# Nanobody design against a Janus/Ocnus family protein from Strongyloidea

Target sequence: MPLADVPDVDIDPSGTFKYILIKCTDNSTKEEKHIVRGYYKCHFHADVLKVAREAVGSAFKLKCVGGGRIKHDNAAKDILVYGYSQV

Starting nanobody, numbered sequentially like the target: QVQLVESGGSLVQPGGSLRLSCAASGRTSSILAMGWFRQAPGKEREFVAAILWLVSLANYADSAKGRFTLSRDNTKNTVYLQMNSLKPDDTAVYYCAATELFSLSSDESLYAYWGQGTQVTVSS

Predicted structure:
């Protein structure tokens, strides 16, 4: 799977939850991009990172570079990003 | 440190379109989000939209949703606000703002850097 096929943003469709900003590196090409992940079931940044690693697979190195909270209401098309802390 | 320069403000008729630009220069590597605020005469400055610098995630005020689109040119350190279906109520000075926080907040106190503003006037 090429780096371009890793989604830039993958966050749950609604709720208030933790998100992380991740530096995603393709292990073979060394290309990088930033991606955002956030899942309602995750209580800590490390939980989010674990889910993200399982989803993208071992072809990529993921480093959490920051995180915070998202309030996402996909039905109303409303996204609030707040509480960011850098790692 | 960081300088923000807005451009593109103009007089337009109702229903018209404008694209505002905000070019960032200086120590831009610390910027994590950029956005737009506006201030009409006699009113408080209000949030319009913001976009994360590293990924294409944006937040829009209710008054902007469906009419305005915020985008970023990664090669020019520039954000664009495409404004369509303009109304007289959109008349304001539009300010570009940037923050070192990973945030799409409407709270202007979180934005450390501000441009000088560009005037948008929507009138027949």
């Amino acid at each position: 799977m090429p780096l371009a096929d890793v989604p830039d943003v993958d966050i749950d469709p609604s709720g208030t939850f933790k998100y992380i900003l991740i530096k995603c590196t393709d292990n073979s090409t060394k290309e990088e991009k930033h991606i955002v992940r956030g899942y309602y079931k995750c209580h800590f940044h490390a939980d989010v990172l674990k889910v993200a690693r399982e989803a993208v697979g071992s072809a990529f190195k993921l480093k959490c570079v920051g995180g915070g909270r998202i309030k996402h209401d996909n039905a109303a098309k409303d996204i609030l990003v707040y509480g960011y802390s850098q790692v | 440190q960081v300088q923000l320069v807005e451009s593109g403000g103009s007089l337009v008729q109702p229903g018209g379109s404008l694209r505002l630009s905000c070019a960032a220069s200086g120590r831009t590597s610390s910027i994590l989000a950029m956005g737009w605020f506006r201030q009409a005469p006699g009113k408080e400055r209000e949030f319009v939209a913001a976009i994360l610098w590293l990924v294409s995630l944006a937040n829009y005020a209710d008054s902007a949703k469906g009419r305005f689109t915020l985008s970023r040119d990664n090669t020019k350190n520039t954000v664009y606000l495409q404004m369509n279906s303009l109304k007289p109520d959109d008349t304001a000075v539009y300010y570009c703002a940037a923050t070192e926080l990973f945030s799409l907040s409407s709270d202007e106190s979180l934005y450390a850097y501000w441009g000088q503003g560009t005037q948008v006037t929507v009138s027949s």

All structures and outcomes here are computed predictions, and none has been tested experimentally.

## Edits across the three CDR loops

Is the L57->V/F102->M variant a poorer binder than the starting nanobody, our initial reference? Yes, it is predicted to be poorer. The round shortens a CDR2 leucine and replaces a CDR3 aromatic ring with a flexible chain. Neither design has a reliable placement on the target, so contacts cannot explain the decline, and neither edit can be blamed alone.

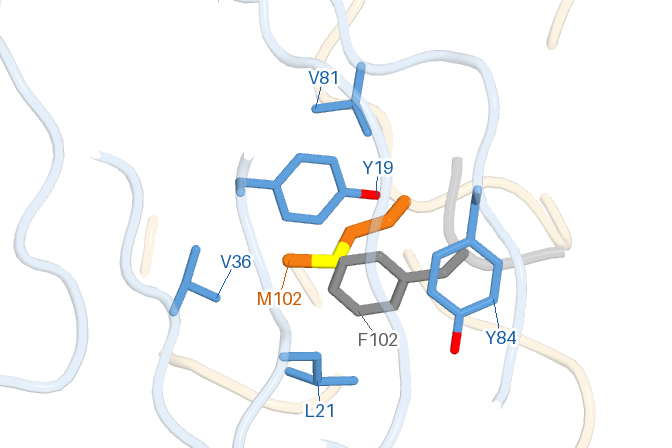
F102->M beside target Y19, L21, V36, V81 and Y84, with the old side chain gray, the new one orange and target residues blue. Each close-up shows one of several predicted models, with close polar atoms joined by dashes; some don't hold up in repeat predictions, and the text doesn't count them.

Is L101->Q worth pursuing for binding? Not by itself, since predicted binding is about the same. A hydrophobic CDR3 side chain becomes polar, but the complex remains too uncertain to assign it any partners. The starting design stays the reference.

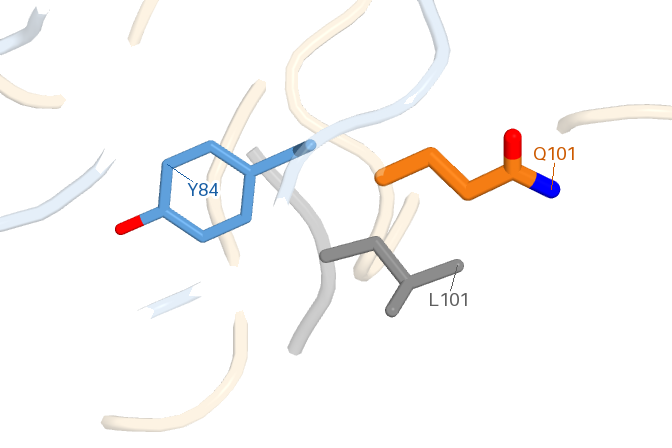
L101->Q with target Y84.

What happens when the binder carries L57->Q/F102->T? Predicted binding deteriorates, and the pair is dropped. Both positions trade hydrophobic surface for polar groups. That could remove useful packing, although there is no trustworthy binding geometry to confirm it.

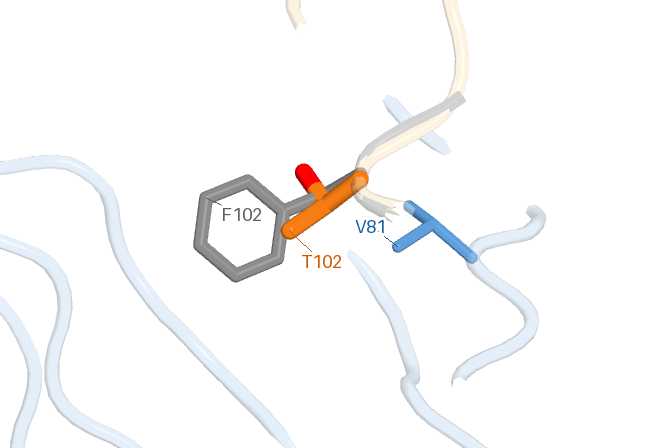
F102->T with target V81, the old binder overlaid on the new pose.

What is the predicted consequence of L32->E? Decline. This puts a negative charge in place of a CDR1 leucine. The binder still lacks a well-defined position on the target, so the cause is unclear, and L32 is retained.

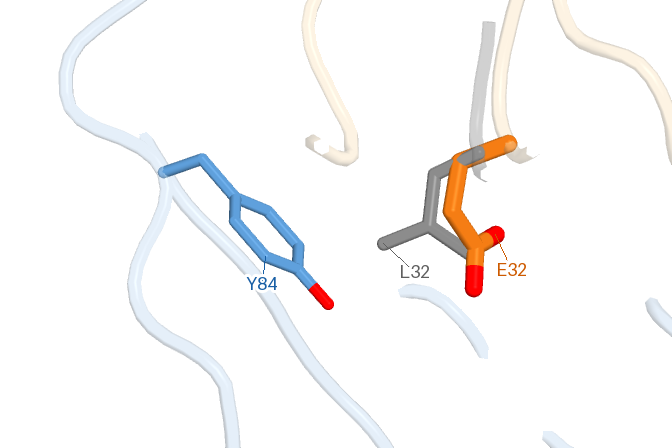
L32->E with target Y84.

True or false: S103->E changes binding very little. False; predicted binding improves greatly. With serine at this CDR3 position the model cannot place the binder confidently, whereas with glutamate it can, and E103 lies against target Y82. The longer side chain plausibly reaches a surface that serine cannot, helping to anchor the loop. This variant becomes the reference.

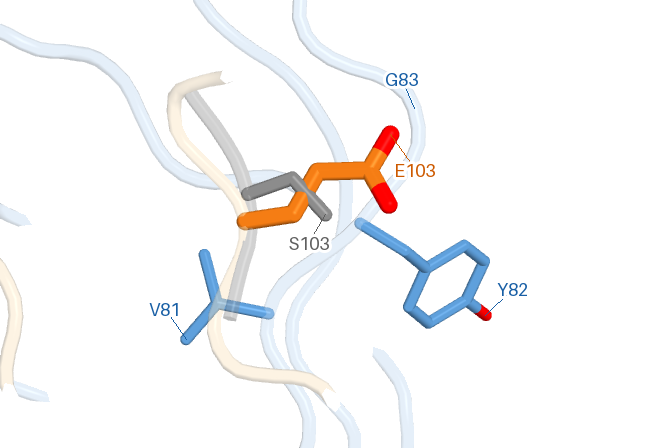
S103->E with target V81, Y82 and G83.

## CDR2 and the target's strands

Does L52->R cost us anything? Yes, a great deal of predicted binding. In the reference, binder L52 rests against target V81, and with arginine the model loses its confident placement. A long, charged side chain probably fits badly beside this nonpolar strand residue, where burying it would mean giving up water. L52 stays.

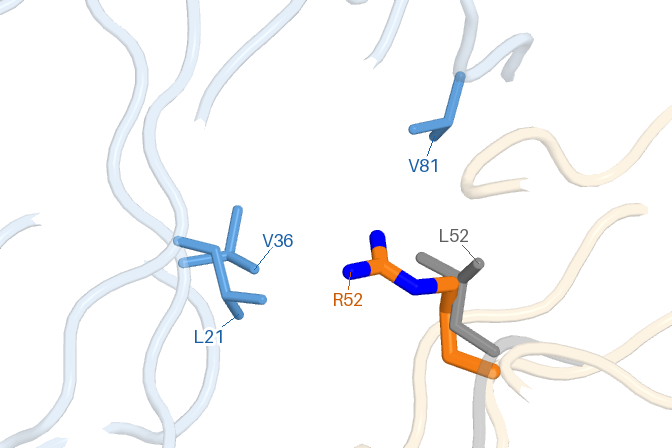
L52->R with target L21, V36 and V81, the variant overlaid on the earlier design's pose.

Is the L54->F/L101->Q variant a poorer binder than the reference? No, it is predicted to be better, and both edits are carried forward. Binder F54 packs against target H34, as the leucine did, but offers a broader, aromatic face. Q101 just grazes target Y84, whereas L101 had no consistent partner.

Other contacts shift too. Binder V55 leaves target H34 and I35 and gains D8, binder E103 gains target V81, and binder K65 loses a hydrogen bond to the backbone of target A76. The ring at 54 is a tempting explanation, since L101->Q alone changed little. That earlier round lacked E103 and a settled complex, however, so the credit stays with the pair.

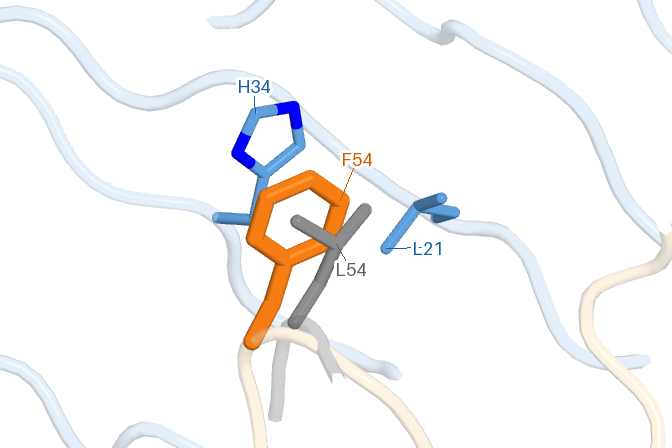
L54->F with target L21 and H34.

Is F54->N worth pursuing for binding? No, it is predicted to bind far worse and is set aside. The binder's phenylalanine sits against target H34, while asparagine only brushes H34 and D8. Since leucine also packs here, the likely requirement is enough hydrophobic bulk, which a short amide cannot supply.

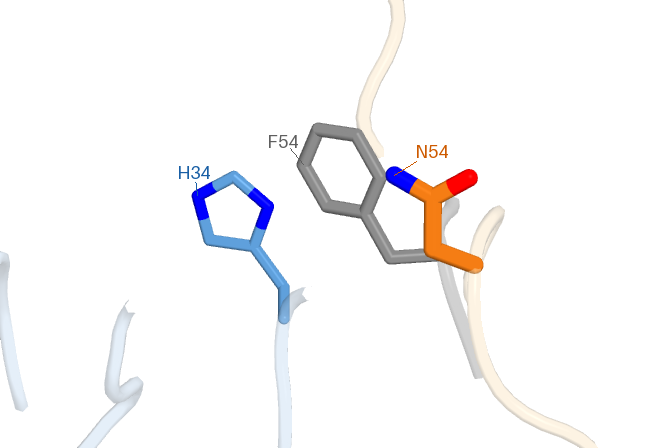
F54->N with target H34.

What happens to binding with L52->Y/F54->W? It is predicted to deteriorate sharply, and the reference stands. Binder L52 and F54 contact target V81 and H34 respectively, but the variant has no dependable pose. Enlarging two nearby side chains may overcrowd the interface, though this round cannot tell whether one or both are responsible.

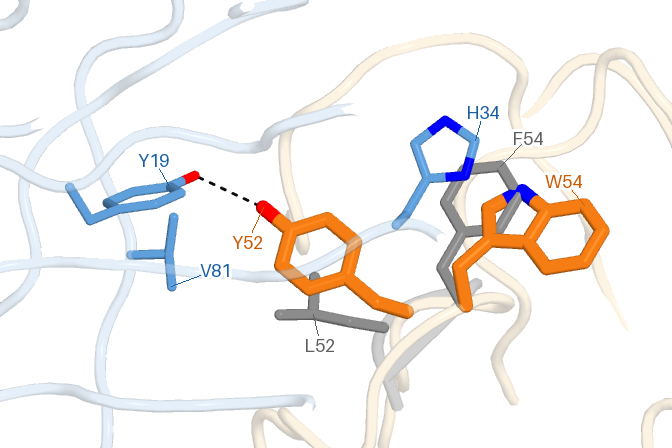
L52->Y/F54->W with target Y19, H34 and V81.

## Around target Y84

What does F102->L do to predicted binding? Decline, and a large one. Binder F102 packs among target Y19, L21, V36 and Y84, while its backbone hydrogen-bonds to Y19. Leucine keeps that bond and most of those neighbours but no longer reaches V36. Binder L52 also loses target V81, and binder L57 loses target V9. The ring apparently fills this hydrophobic site in a way that also seats CDR2, so F102 is kept.

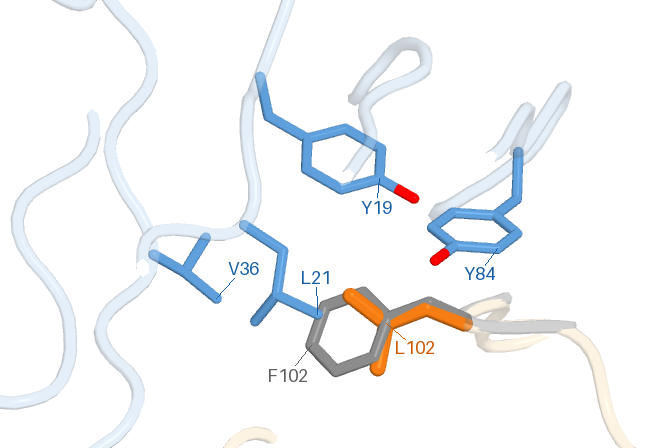
F102->L with target Y19, L21, V36 and Y84.

True or false: L32->H makes very little difference to binding. False; predicted binding falls steeply, and the edit is rejected. Binder L32 leans on target Y84, whereas histidine finds no lasting contact. Binder E103 also loses its packing on target V81 and its hydrogen bond to the Y84 backbone, and binder V55 loses target D8. The return of the bond from binder K65 to target A76 does not compensate. With glutamate also faring poorly earlier, position 32 seems to prefer a nonpolar side chain against the tyrosine ring.

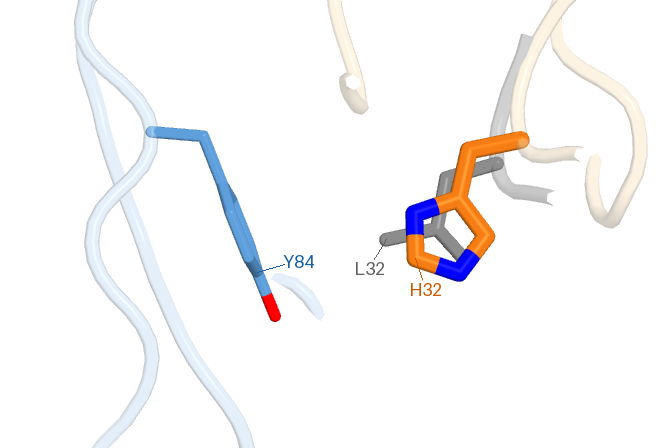
L32->H with target Y84.

Does Q101->L/E103->L cost us anything? Yes, the predicted loss is large, and neither edit is kept. Binder Q101 makes only glancing contact with target Y84. Binder E103 does much more in the reference, lying along target V81, Y82 and Y84 and hydrogen-bonding to the backbone of G83 and Y84. With both leucines, the complex is no longer confidently modelled. The contacts point to position 103, but the paired edit cannot establish that.

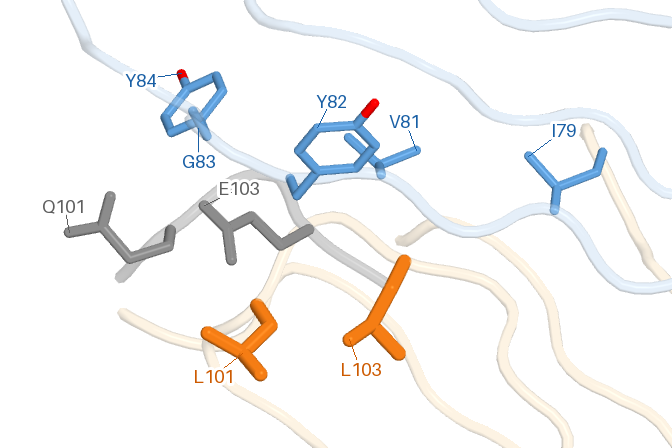
Q101->L/E103->L with target I79, V81, Y82, G83 and Y84.

## The two sides of the site, from target D8 to G83

Is the V55->Q variant a poorer binder than the reference? Yes, it is predicted to be much poorer, so valine stays. Binder V55 nestles against target D8, V9 and V36, and glutamine leaves the binder without a reliable placement. A compact hydrophobic side chain probably suits the two target valines better than a longer, polar one.

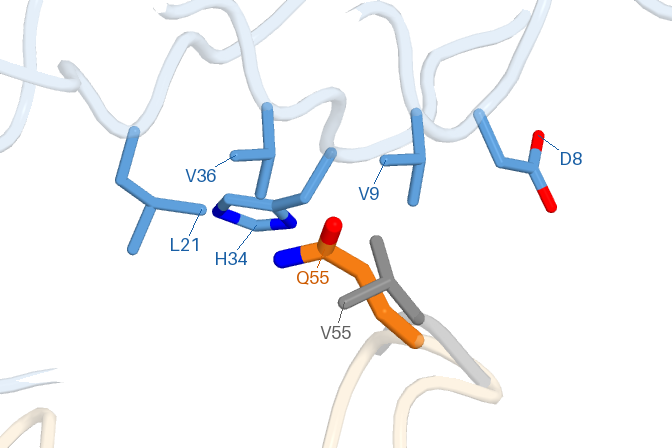
V55->Q with target D8, V9, L21, H34 and V36, the variant overlaid on the earlier design's pose.

Is E103->L worth pursuing on its own? No, predicted binding is far worse. The confident pose disappears even with Q101 present, so this edit is enough to produce the kind of loss seen with the two leucines. Leucine could offer packing, but its side chain cannot accept hydrogen bonds from the backbone of target G83 and Y84. Taken with the original serine, this suggests that position 103 needs both reach and a polar tip.

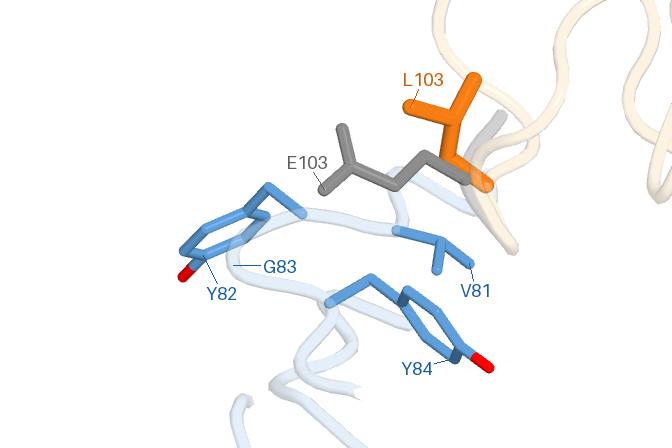
E103->L with target V81, Y82, G83 and Y84.

## Around target I79

What happens when the binder carries L57->W? Predicted binding stays about level, and the reference keeps L57. The leucine touches target V9 and I79, and tryptophan extends this to I11, V36, I70 and V81. Binder L32 also gains target L21, and binder F102 gains target V81. However, binder V55 loses target D8 and V36, and binder K65 loses its salt bridge with target D78. The gains and losses may cancel: there is room for a big ring, but its extra contacts bring no net benefit.

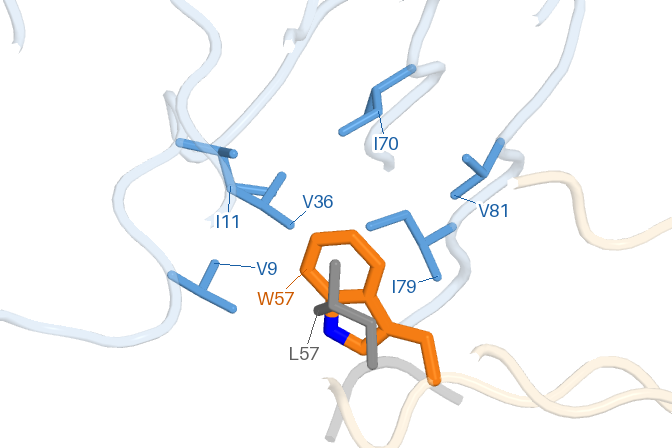
L57->W with target V9, I11, V36, I70, I79 and V81.

What is the predicted consequence of N59->K? Improvement. Binder N59 only packs against target I79, while lysine keeps that packing and adds a hydrogen bond to the I79 backbone. Framework K65 of the binder also gains packing on target K77 and hydrogen bonds to the backbone of A76 and K77, although binder L52 loses target V81. Lysine's long chain plausibly lets it lie against the isoleucine while its amino group reaches a backbone carbonyl. This is the new reference.

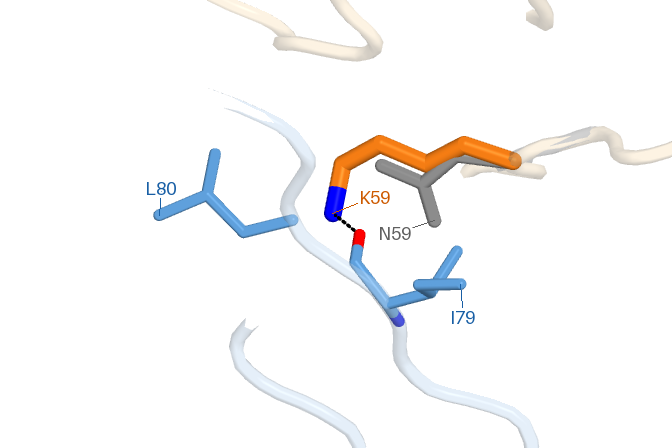
N59->K with target I79 and L80.

True or false: L57->A/F102->L changes binding very little. False; predicted binding deteriorates greatly, and the pair is discarded. In the reference, binder L57 touches target I11 and I79, and binder F102 occupies the site formed by target Y19, L21, V36 and Y84. With both side chains reduced, no convincing complex emerges. F102->L was already damaging alone, so the contribution of alanine remains unknown.

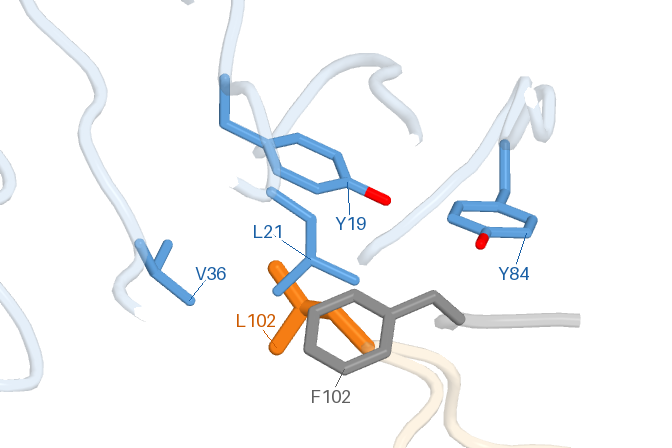
F102->L with target Y19, L21, V36 and Y84.

## What this target wants from a binder

The best design carries L54->F/N59->K/L101->Q/S103->E. It has a confidently modelled interface and is predicted to bind far better than the starting nanobody.

Its sequence: QVQLVESGGSLVQPGGSLRLSCAASGRTSSILAMGWFRQAPGKEREFVAAILWFVSLAKYADSAKGRFTLSRDNTKNTVYLQMNSLKPDDTAVYYCAATEQFELSSDESLYAYWGQGTQVTVSS

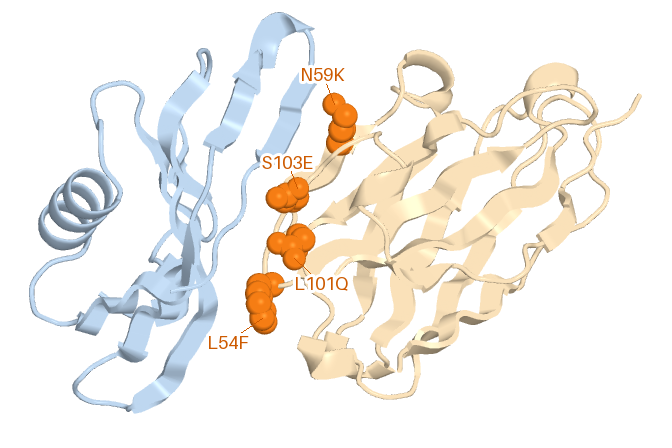
The whole final complex, with the target pale blue, the binder pale orange and the side chains that differ from the start as orange spheres.

The predictions favor a binder that covers the hydrophobic face of the target's strands and hydrogen-bonds to nearby backbone. In CDR3, they favor the ring of F102 among target Y19, L21, V36 and Y84, and glutamate at 103, packing along target V81 and Y82 and bonding to the backbone of G83 and Y84. Binder L104 adds packing and a backbone-to-backbone hydrogen bond with target V81, though it was never varied.

In CDR2, they favor hydrophobic bulk at 54 against target L21 and H34, a compact valine at 55 against target D8, V9 and V36, and either leucine or tryptophan at 57 beside target I11 and I79. Lysine suits position 59, where it bonds to the backbone of target I79. In CDR1, L32 supplies a nonpolar partner for target Y84. Framework K65 bonds to the backbone of target A76 and K77 and forms a salt bridge with D78. Binder D62 sits near that same negative charge, a possible repulsion that no round examines.

The predictions argue against polar or charged replacements at binder positions 32, 52, 54 and 55, against enlarging 52 and 54 together, and against leucine in place of either F102 or E103.